Side-chain substitutions in a minibinder against a Clostridium thioredoxin family protein

The target was a thioredoxin family protein from Clostridium: MMMKITASKEVENLINNEPISIVYFTGTTCMACDVIKEKVSEIIKGYPKVKMGIINGEEEVKLAADYSVFSLPLLILYVDGKESFRASRNFSVLEFTEILDRYYTMMEL

The starting design was an 84-residue minibinder: VNLDDFDLDPDERAFLDRLRRAVREEGGIDDPDEVERFLESAVELGSPIMVRADNGDPMFVPDSGPAHLRADLRRAIAEEDAAQ

Here is the predicted structure of the unmutated complex.
Amino acid sequence: MMMKITASKEVENLINNEPISIVYFTGTTCMACDVIKEKVSEIIKGYPKVKMGIINGEEEVKLAADYSVFSLPLLILYVDGKESFRASRNFSVLEFTEILDRYYTMMEL
Amino acid sequence: VNLDDFDLDPDERAFLDRLRRAVREEGGIDDPDEVERFLESAVELGSPIMVRADNGDPMFVPDSGPAHLRADLRRAIAEEDAAQ
């Protein structure tokens, strides 16, 4: 499930209320952002308990800065409220999927 | 893309130099050739980069691809001026 986020409280709620969540920083003028978002969307279809929050970093620039986002896009994977993995436009589908699958299996979701 | 191939005016070129500095300082890339490759890749792929305005406020530089580089730089300059 994917949801649009515009506030720090919403990010905190996602991270802390879900066993595994993804925070994805995207942009309006970002050509690469939609391609990677679609790849991630397809991957998480295999992991129904994973929730994904989408933040437009160009619109919510202070929020992006608070999460140390230097370039767009940026994917951050949270497990039990803690950041476990982050990936930029050099996103590796294989690496991300292996990490996600390992945590999903360990948490018996 | 080769950033030297764009016919940038002095204001656009100055802002591009600020992007190079942001890649070094915020991106942690010291090698000038690697800085250029990172920035050229970002422009080619449409990957906005964060810079800090003079007042310390962050902003993403628009990146709509190489055909729009000058327009994106102009928008960034205008956005920074409005934030000052």

Every structure and binding effect here was computed from a model of the interface, not measured. Residues belong to the binder unless labelled as the target's.

Initially, V23 and E26 in helix 1, F38 in helix 2, and I49 and M50 in strand 1 surrounded target F70. F38, S41 and S47 met target R89. P48 and M50 formed backbone hydrogen bonds with target L72 and F70, respectively, while P58 and F60 in strand 2 lay against the target helix bearing V61.

Mutant 1. The substitutions were V to E at position 23, P to E at 48, M to I at 59 and F to I at 60. V23 had touched target F70, P48 target L72, M59 the edge of target V61, and F60 a patch including target V61 and L72. Together they were predicted to destabilize the complex severely. No reliable pose emerged, perhaps because charges and a smaller side chain had disrupted nonpolar contacts.

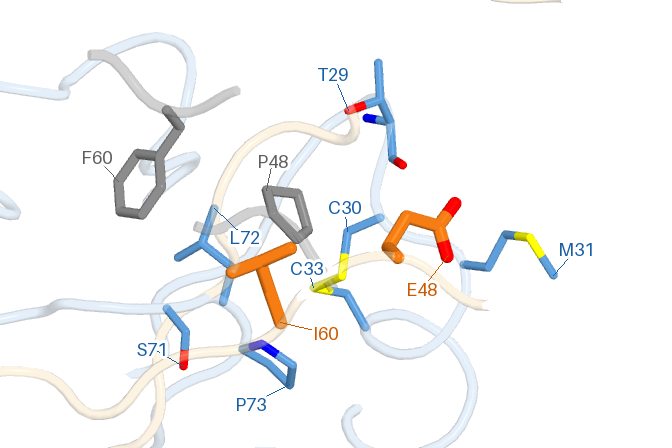
F to I at 60 and P to E at 48, overlaid on the earlier pose near target C30, S71 and L72, with old side chains gray, new ones orange and target residues blue. Throughout, dashed lines are the polar contacts of just the one model drawn; the discussion ignores those that don't recur across predictions.

Mutant 2. E to K at position 26 and P to I at 48 replaced residues resting on target F70 and L72, respectively. The modelled interaction got much weaker, with no dependable placement. Losing proline's rigidity may have loosened the loop, though the charge reversal could also have mattered.

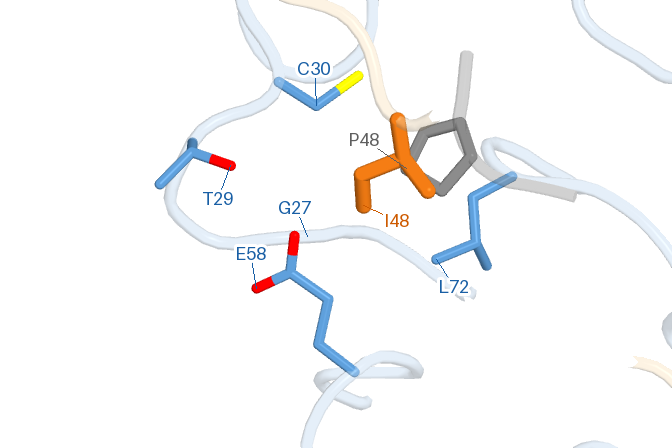
P to I at 48, near target C30, E58 and L72.

Mutant 3. L to K at position 45 altered a helix 2 residue grazing target M31, A32 and R89, while P to A at 62 altered a loop residue without steady contact. Binding was predicted to be greatly impaired. The pose became uncertain, possibly because lysine brought positive charge near target R89.

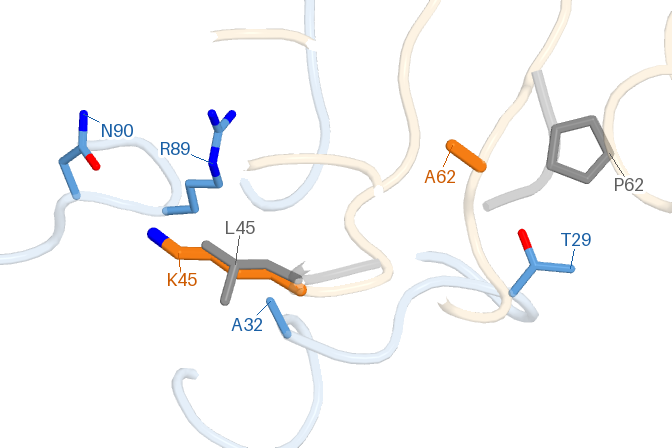
L to K at 45 and P to A at 62, overlaid on the earlier pose near target T29, A32 and R89.

Mutant 4. F to Q at position 38 removed a ring lying against target F70 and R89, and G to R at 46 enlarged a loop residue brushing target T29 and C30. The pair was predicted to destabilize the complex sharply. The model found no convincing arrangement, plausibly through lost aromatic packing or a crowded loop.

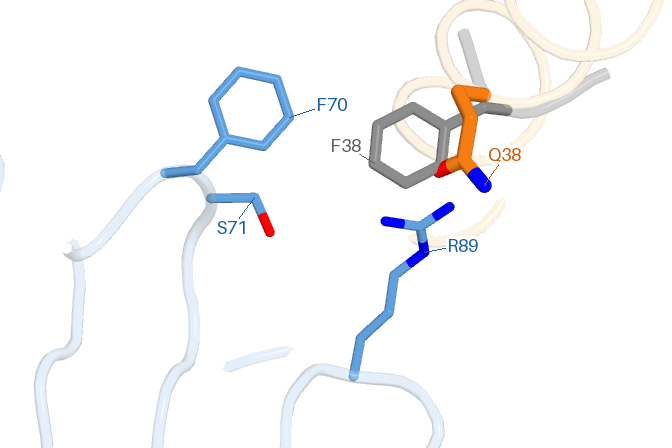
F to Q at 38, overlaid on the earlier pose beside target F70, S71 and R89.

Mutant 5. This combined L to E at position 3, P to Q at 58, D to I at 63 and S to G at 64. L3 had no steady contact, P58 lay on target V61, K62 and A65, D63 hydrogen-bonded to target T29, and S64 grazed it. The modelled interaction weakened greatly. Q58 only skimmed the target helix and I63 lost contact, so poorer packing at 58 was one likely contributor.

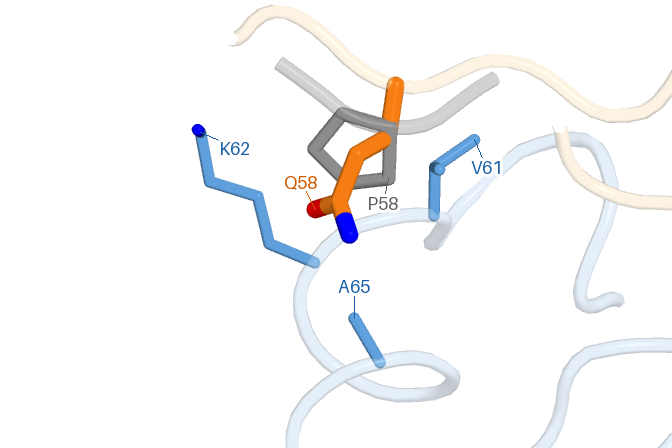
P to Q at 58, beside target V61, K62 and A65.

Mutant 6. The substitutions were G to A at position 27, M to L at 50 and 59, and A to D at 83. M50 had nestled against target A64, A65 and F70; G27 and M59 made glancing contacts, and A83 no steady one. They were predicted to impair binding severely, leaving no trustworthy pose. Branched leucine may have fitted poorly where flexible M50 had lain.

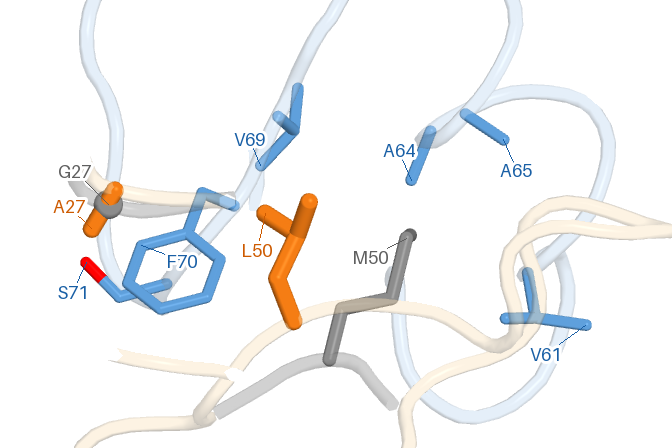
M to L at 50 and G to A at 27, overlaid on the earlier pose near target A64, A65 and F70.

Mutant 7. This carried F to Y at positions 6 and 38, G to A at 27 and D to L at 63. F6 had no steady contact, G27 grazed target F70, F38 met target F70 and R89, and D63 hydrogen-bonded to target T29. The set was predicted to stabilize the complex and became the running best. Y38 retained its packing and backbone hydrogen bond with target R89, while L45 gained packing there and S47 gained hydrogen bonds to target S71 and R89. These gains may have outweighed looser contact with target F70 and T29, but no single substitution could be credited.

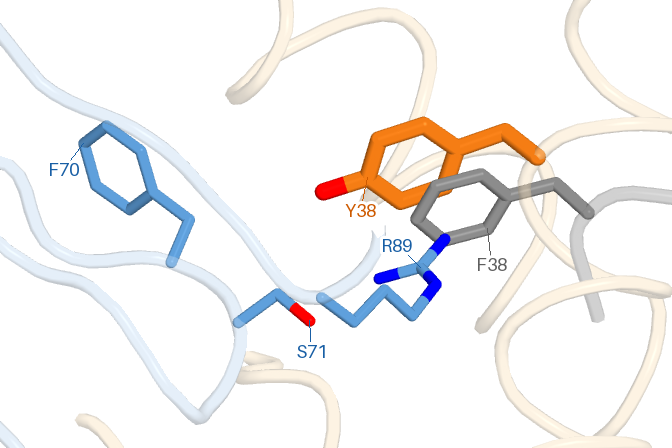
F to Y at 38, beside target F70, S71 and R89.

Mutant 8. E to V at position 26 replaced a side chain lying on target F70. The modelled interaction got weaker. Valine still touched the ring, but S47 and P48 lost hydrogen bonds to target S71, suggesting a small shift in seating.

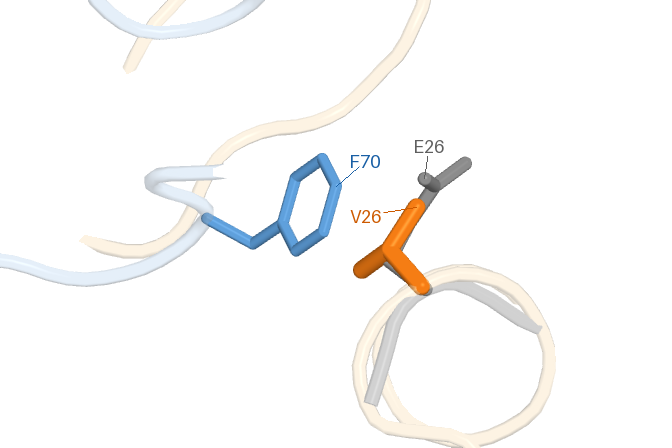
E to V at 26, beside target F70.

Mutant 9. The substitutions were E to F at position 26, L to H at 45, I to G at 49 and S to H at 64. E26 had touched target F70 and L45 target A32 and R89, while I49 skimmed target F70 and S71, and S64 target M31. Binding was predicted to be heavily impaired, and the pose was unresolved. Glycine, a poor strand former, may have undermined strand 1.

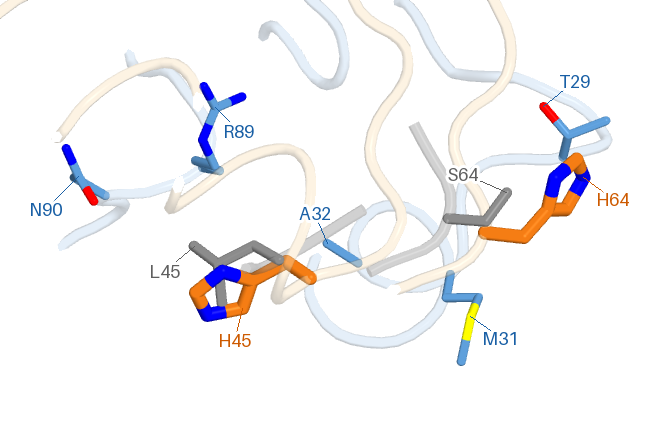
L to H at 45 and S to H at 64, near target M31, A32 and R89.

Mutant 10. F to L at position 15 changed a helix 1 residue with no steady target contact. It was predicted to improve binding and joined the running best. L15 also stayed clear, but V23 and Y38 packed against target F70 and G46 formed a backbone hydrogen bond with target A32, while S41 and S47 lost hydrogen bonds. Repacking within the binder was a plausible cause.

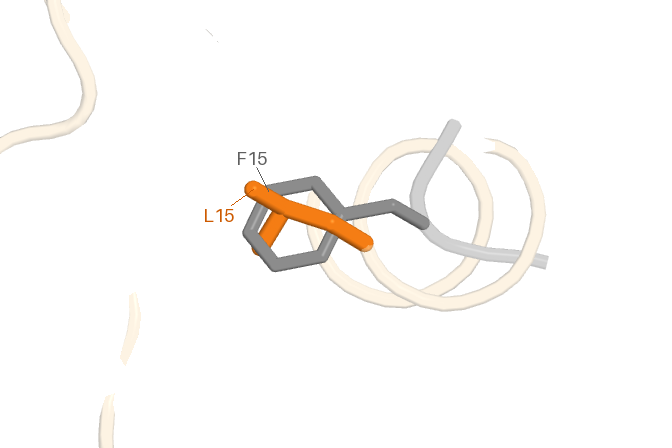
F to L at 15, with no target residue near enough to draw.

Mutant 11. L to I at position 45 reshaped a side chain resting on target R89. The modelled interaction was essentially unchanged, and the running best stood. I45 instead met target A32 through packing and a backbone hydrogen bond, apparently an even trade.

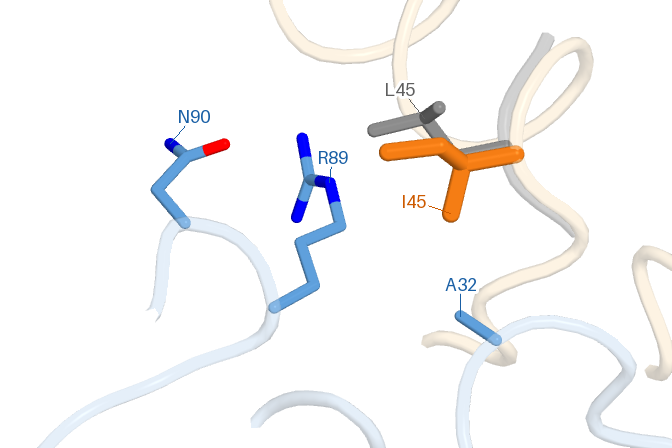
L to I at 45, near target A32, R89 and N90.

Mutant 12. E to V at position 26 and L to I at 45 were combined, replacing contacts with target F70 and R89, respectively. The pair was predicted to stabilize the complex and became the running best. V26 and now A27 touched target F70, while I45 spanned target A32 and R89. Neither substitution had helped alone, so valine's value probably depended on I45, L15 or both.

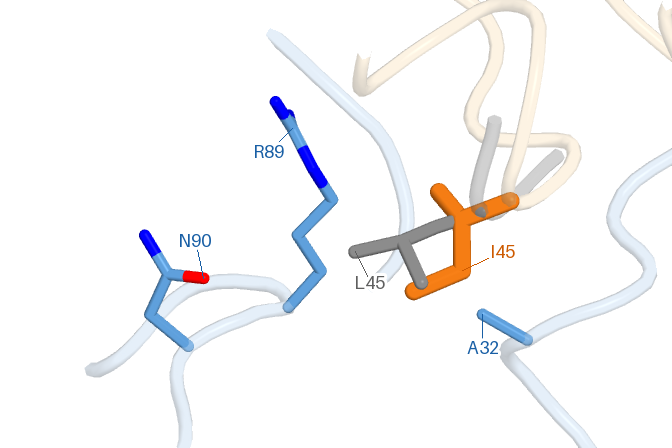
L to I at 45, near target A32, R89 and N90.

Mutant 13. This introduced V to D at position 26, M to K at 50, R to I at 52 and S to Y at 64. V26 and M50 had flanked target F70, R52 grazed target A65, and S64 target T29 and M31. The modelled interaction got far weaker. No credible pose remained, perhaps because burying charges beside target F70 was costly.

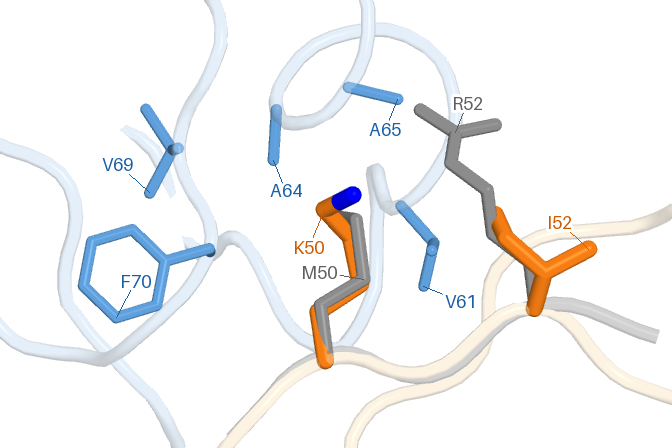
M to K at 50 and R to I at 52, near target A64, A65 and F70.

Mutant 14. I to T at position 45 and S to D at 47 changed two neighbors of target R89; I45 had also touched target A32, and S47 hydrogen-bonded to the target L72 backbone. They were predicted to impair binding greatly. D47 formed a salt bridge with target R89 but lost that hydrogen bond, T45 made only light contact, and A22, V23 and A27 left target F70. The charge pair apparently could not repay these losses.

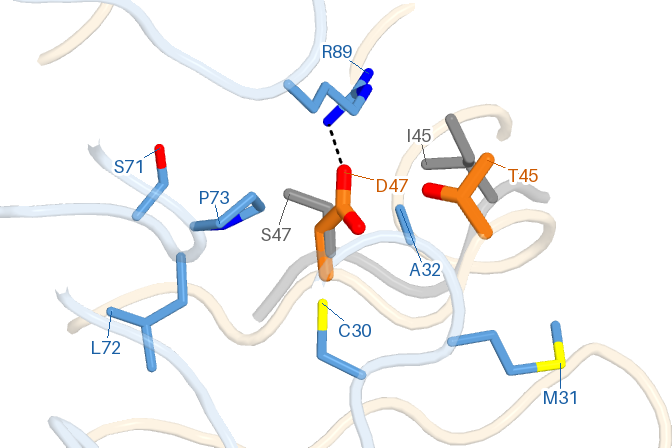
S to D at 47 and I to T at 45, near target A32, L72 and R89.

Mutant 15. The substitutions were V to A at position 26, Y to A at 38, A to N at 42 and S to N at 64. V26 and Y38 had touched target F70, Y38 also held target R89, A42 skimmed that arginine, and S64 grazed target T29 and M31. The complex was predicted to be strongly destabilized. N42 hydrogen-bonded to target S71 and R89, but A38 lost contact and much of helix 1 released target F70. Again, new polar contacts seemed a poor exchange for packing.

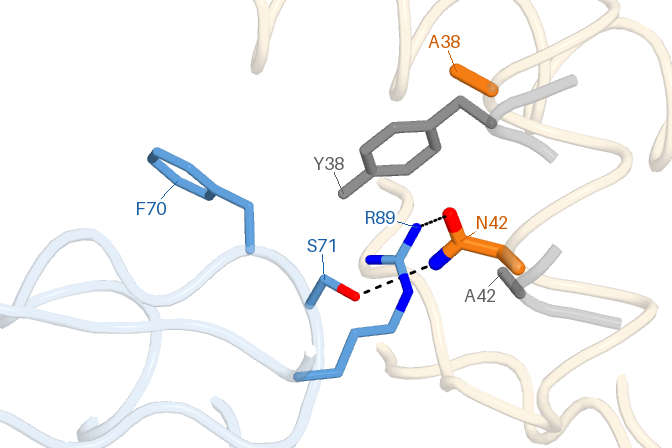
Y to A at 38 and A to N at 42, near target F70, S71 and R89.

Mutant 16. This combined V to W at position 23, V to G at 26, S to E at 47 and G to I at 65. Both valines had touched target F70, S47 met target L72 and R89, and G65 had no steady partner. The modelled interaction weakened drastically, without a reliable pose. Bulky tryptophan and helix-weakening glycine may have distorted the pocket for target F70.

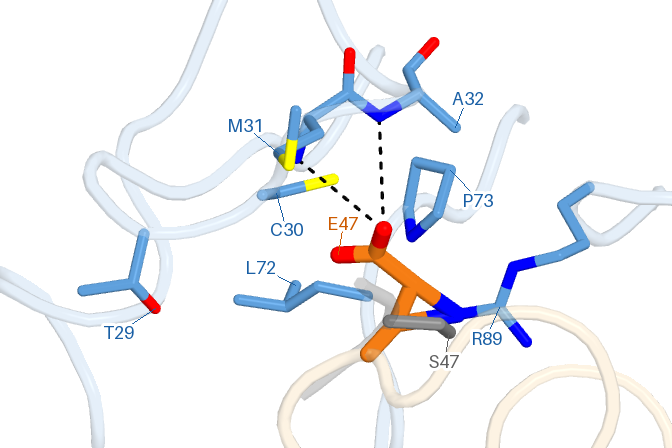
S to E at 47, near target C30, L72 and R89.

Mutant 17. The substitutions were V to M at position 26, I to M at 45, M to N at 59 and L to Q at 63. V26 had touched target F70 and I45 target A32 and R89, while M59 grazed target V61 and L63 target T29. They were predicted to impair binding. Both new methionines kept some packing, and M45 and Q63 gained backbone hydrogen bonds, but A22, V23 and A27 lost target F70, which probably mattered more.

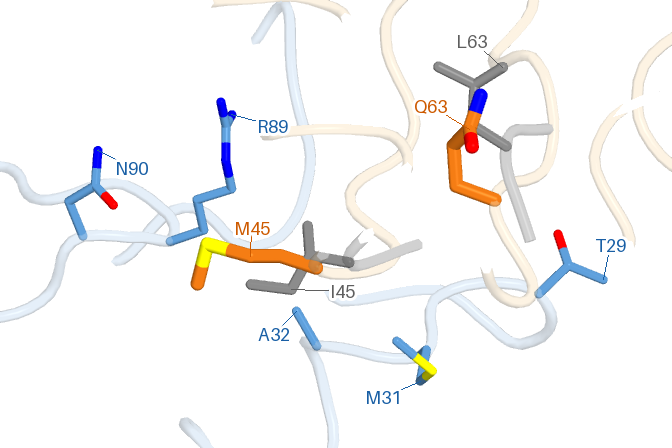
I to M at 45 and L to Q at 63, near target T29, M31, A32 and R89.

The best design overall was mutant 12, carrying Y6, L15, V26, A27, Y38, I45 and L63. It had a confidently modelled interface and was predicted to bind far better than the start.

Its sequence was: VNLDDYDLDPDERALLDRLRRAVREVAGIDDPDEVERYLESAVEIGSPIMVRADNGDPMFVPLSGPAHLRADLRRAIAEEDAAQ

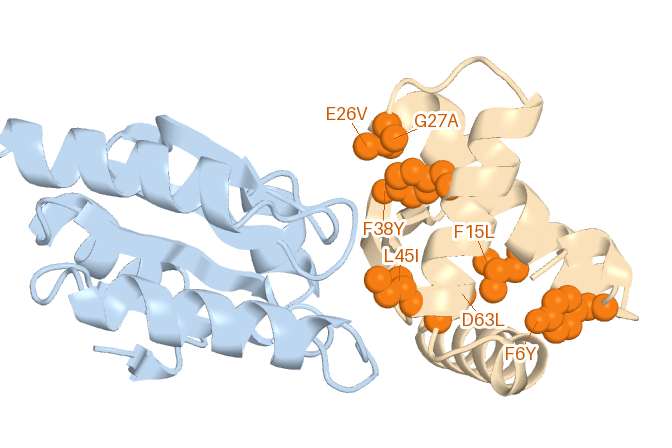
The final complex, with the target pale blue, the binder pale orange and side chains differing from the start as orange spheres.

The predictions favored a nonpolar pocket around target F70, built from compact A22, V23, V26 and A27 together with Y38, I49 and M50, although V26 helped only in the right background. Near target R89, they favored an aromatic ring at 38, leucine or isoleucine at 45 and serine at 47. They also favored keeping the backbone pairing of P48 and M50 with target L72 and F70, and the packing of P58 and F60 around target V61. Judging mostly from combined substitutions, the things to avoid were new charges in these nonpolar patches, smaller side chains at 38, 49 or 60, and polar contacts gained at the expense of enclosing target F70.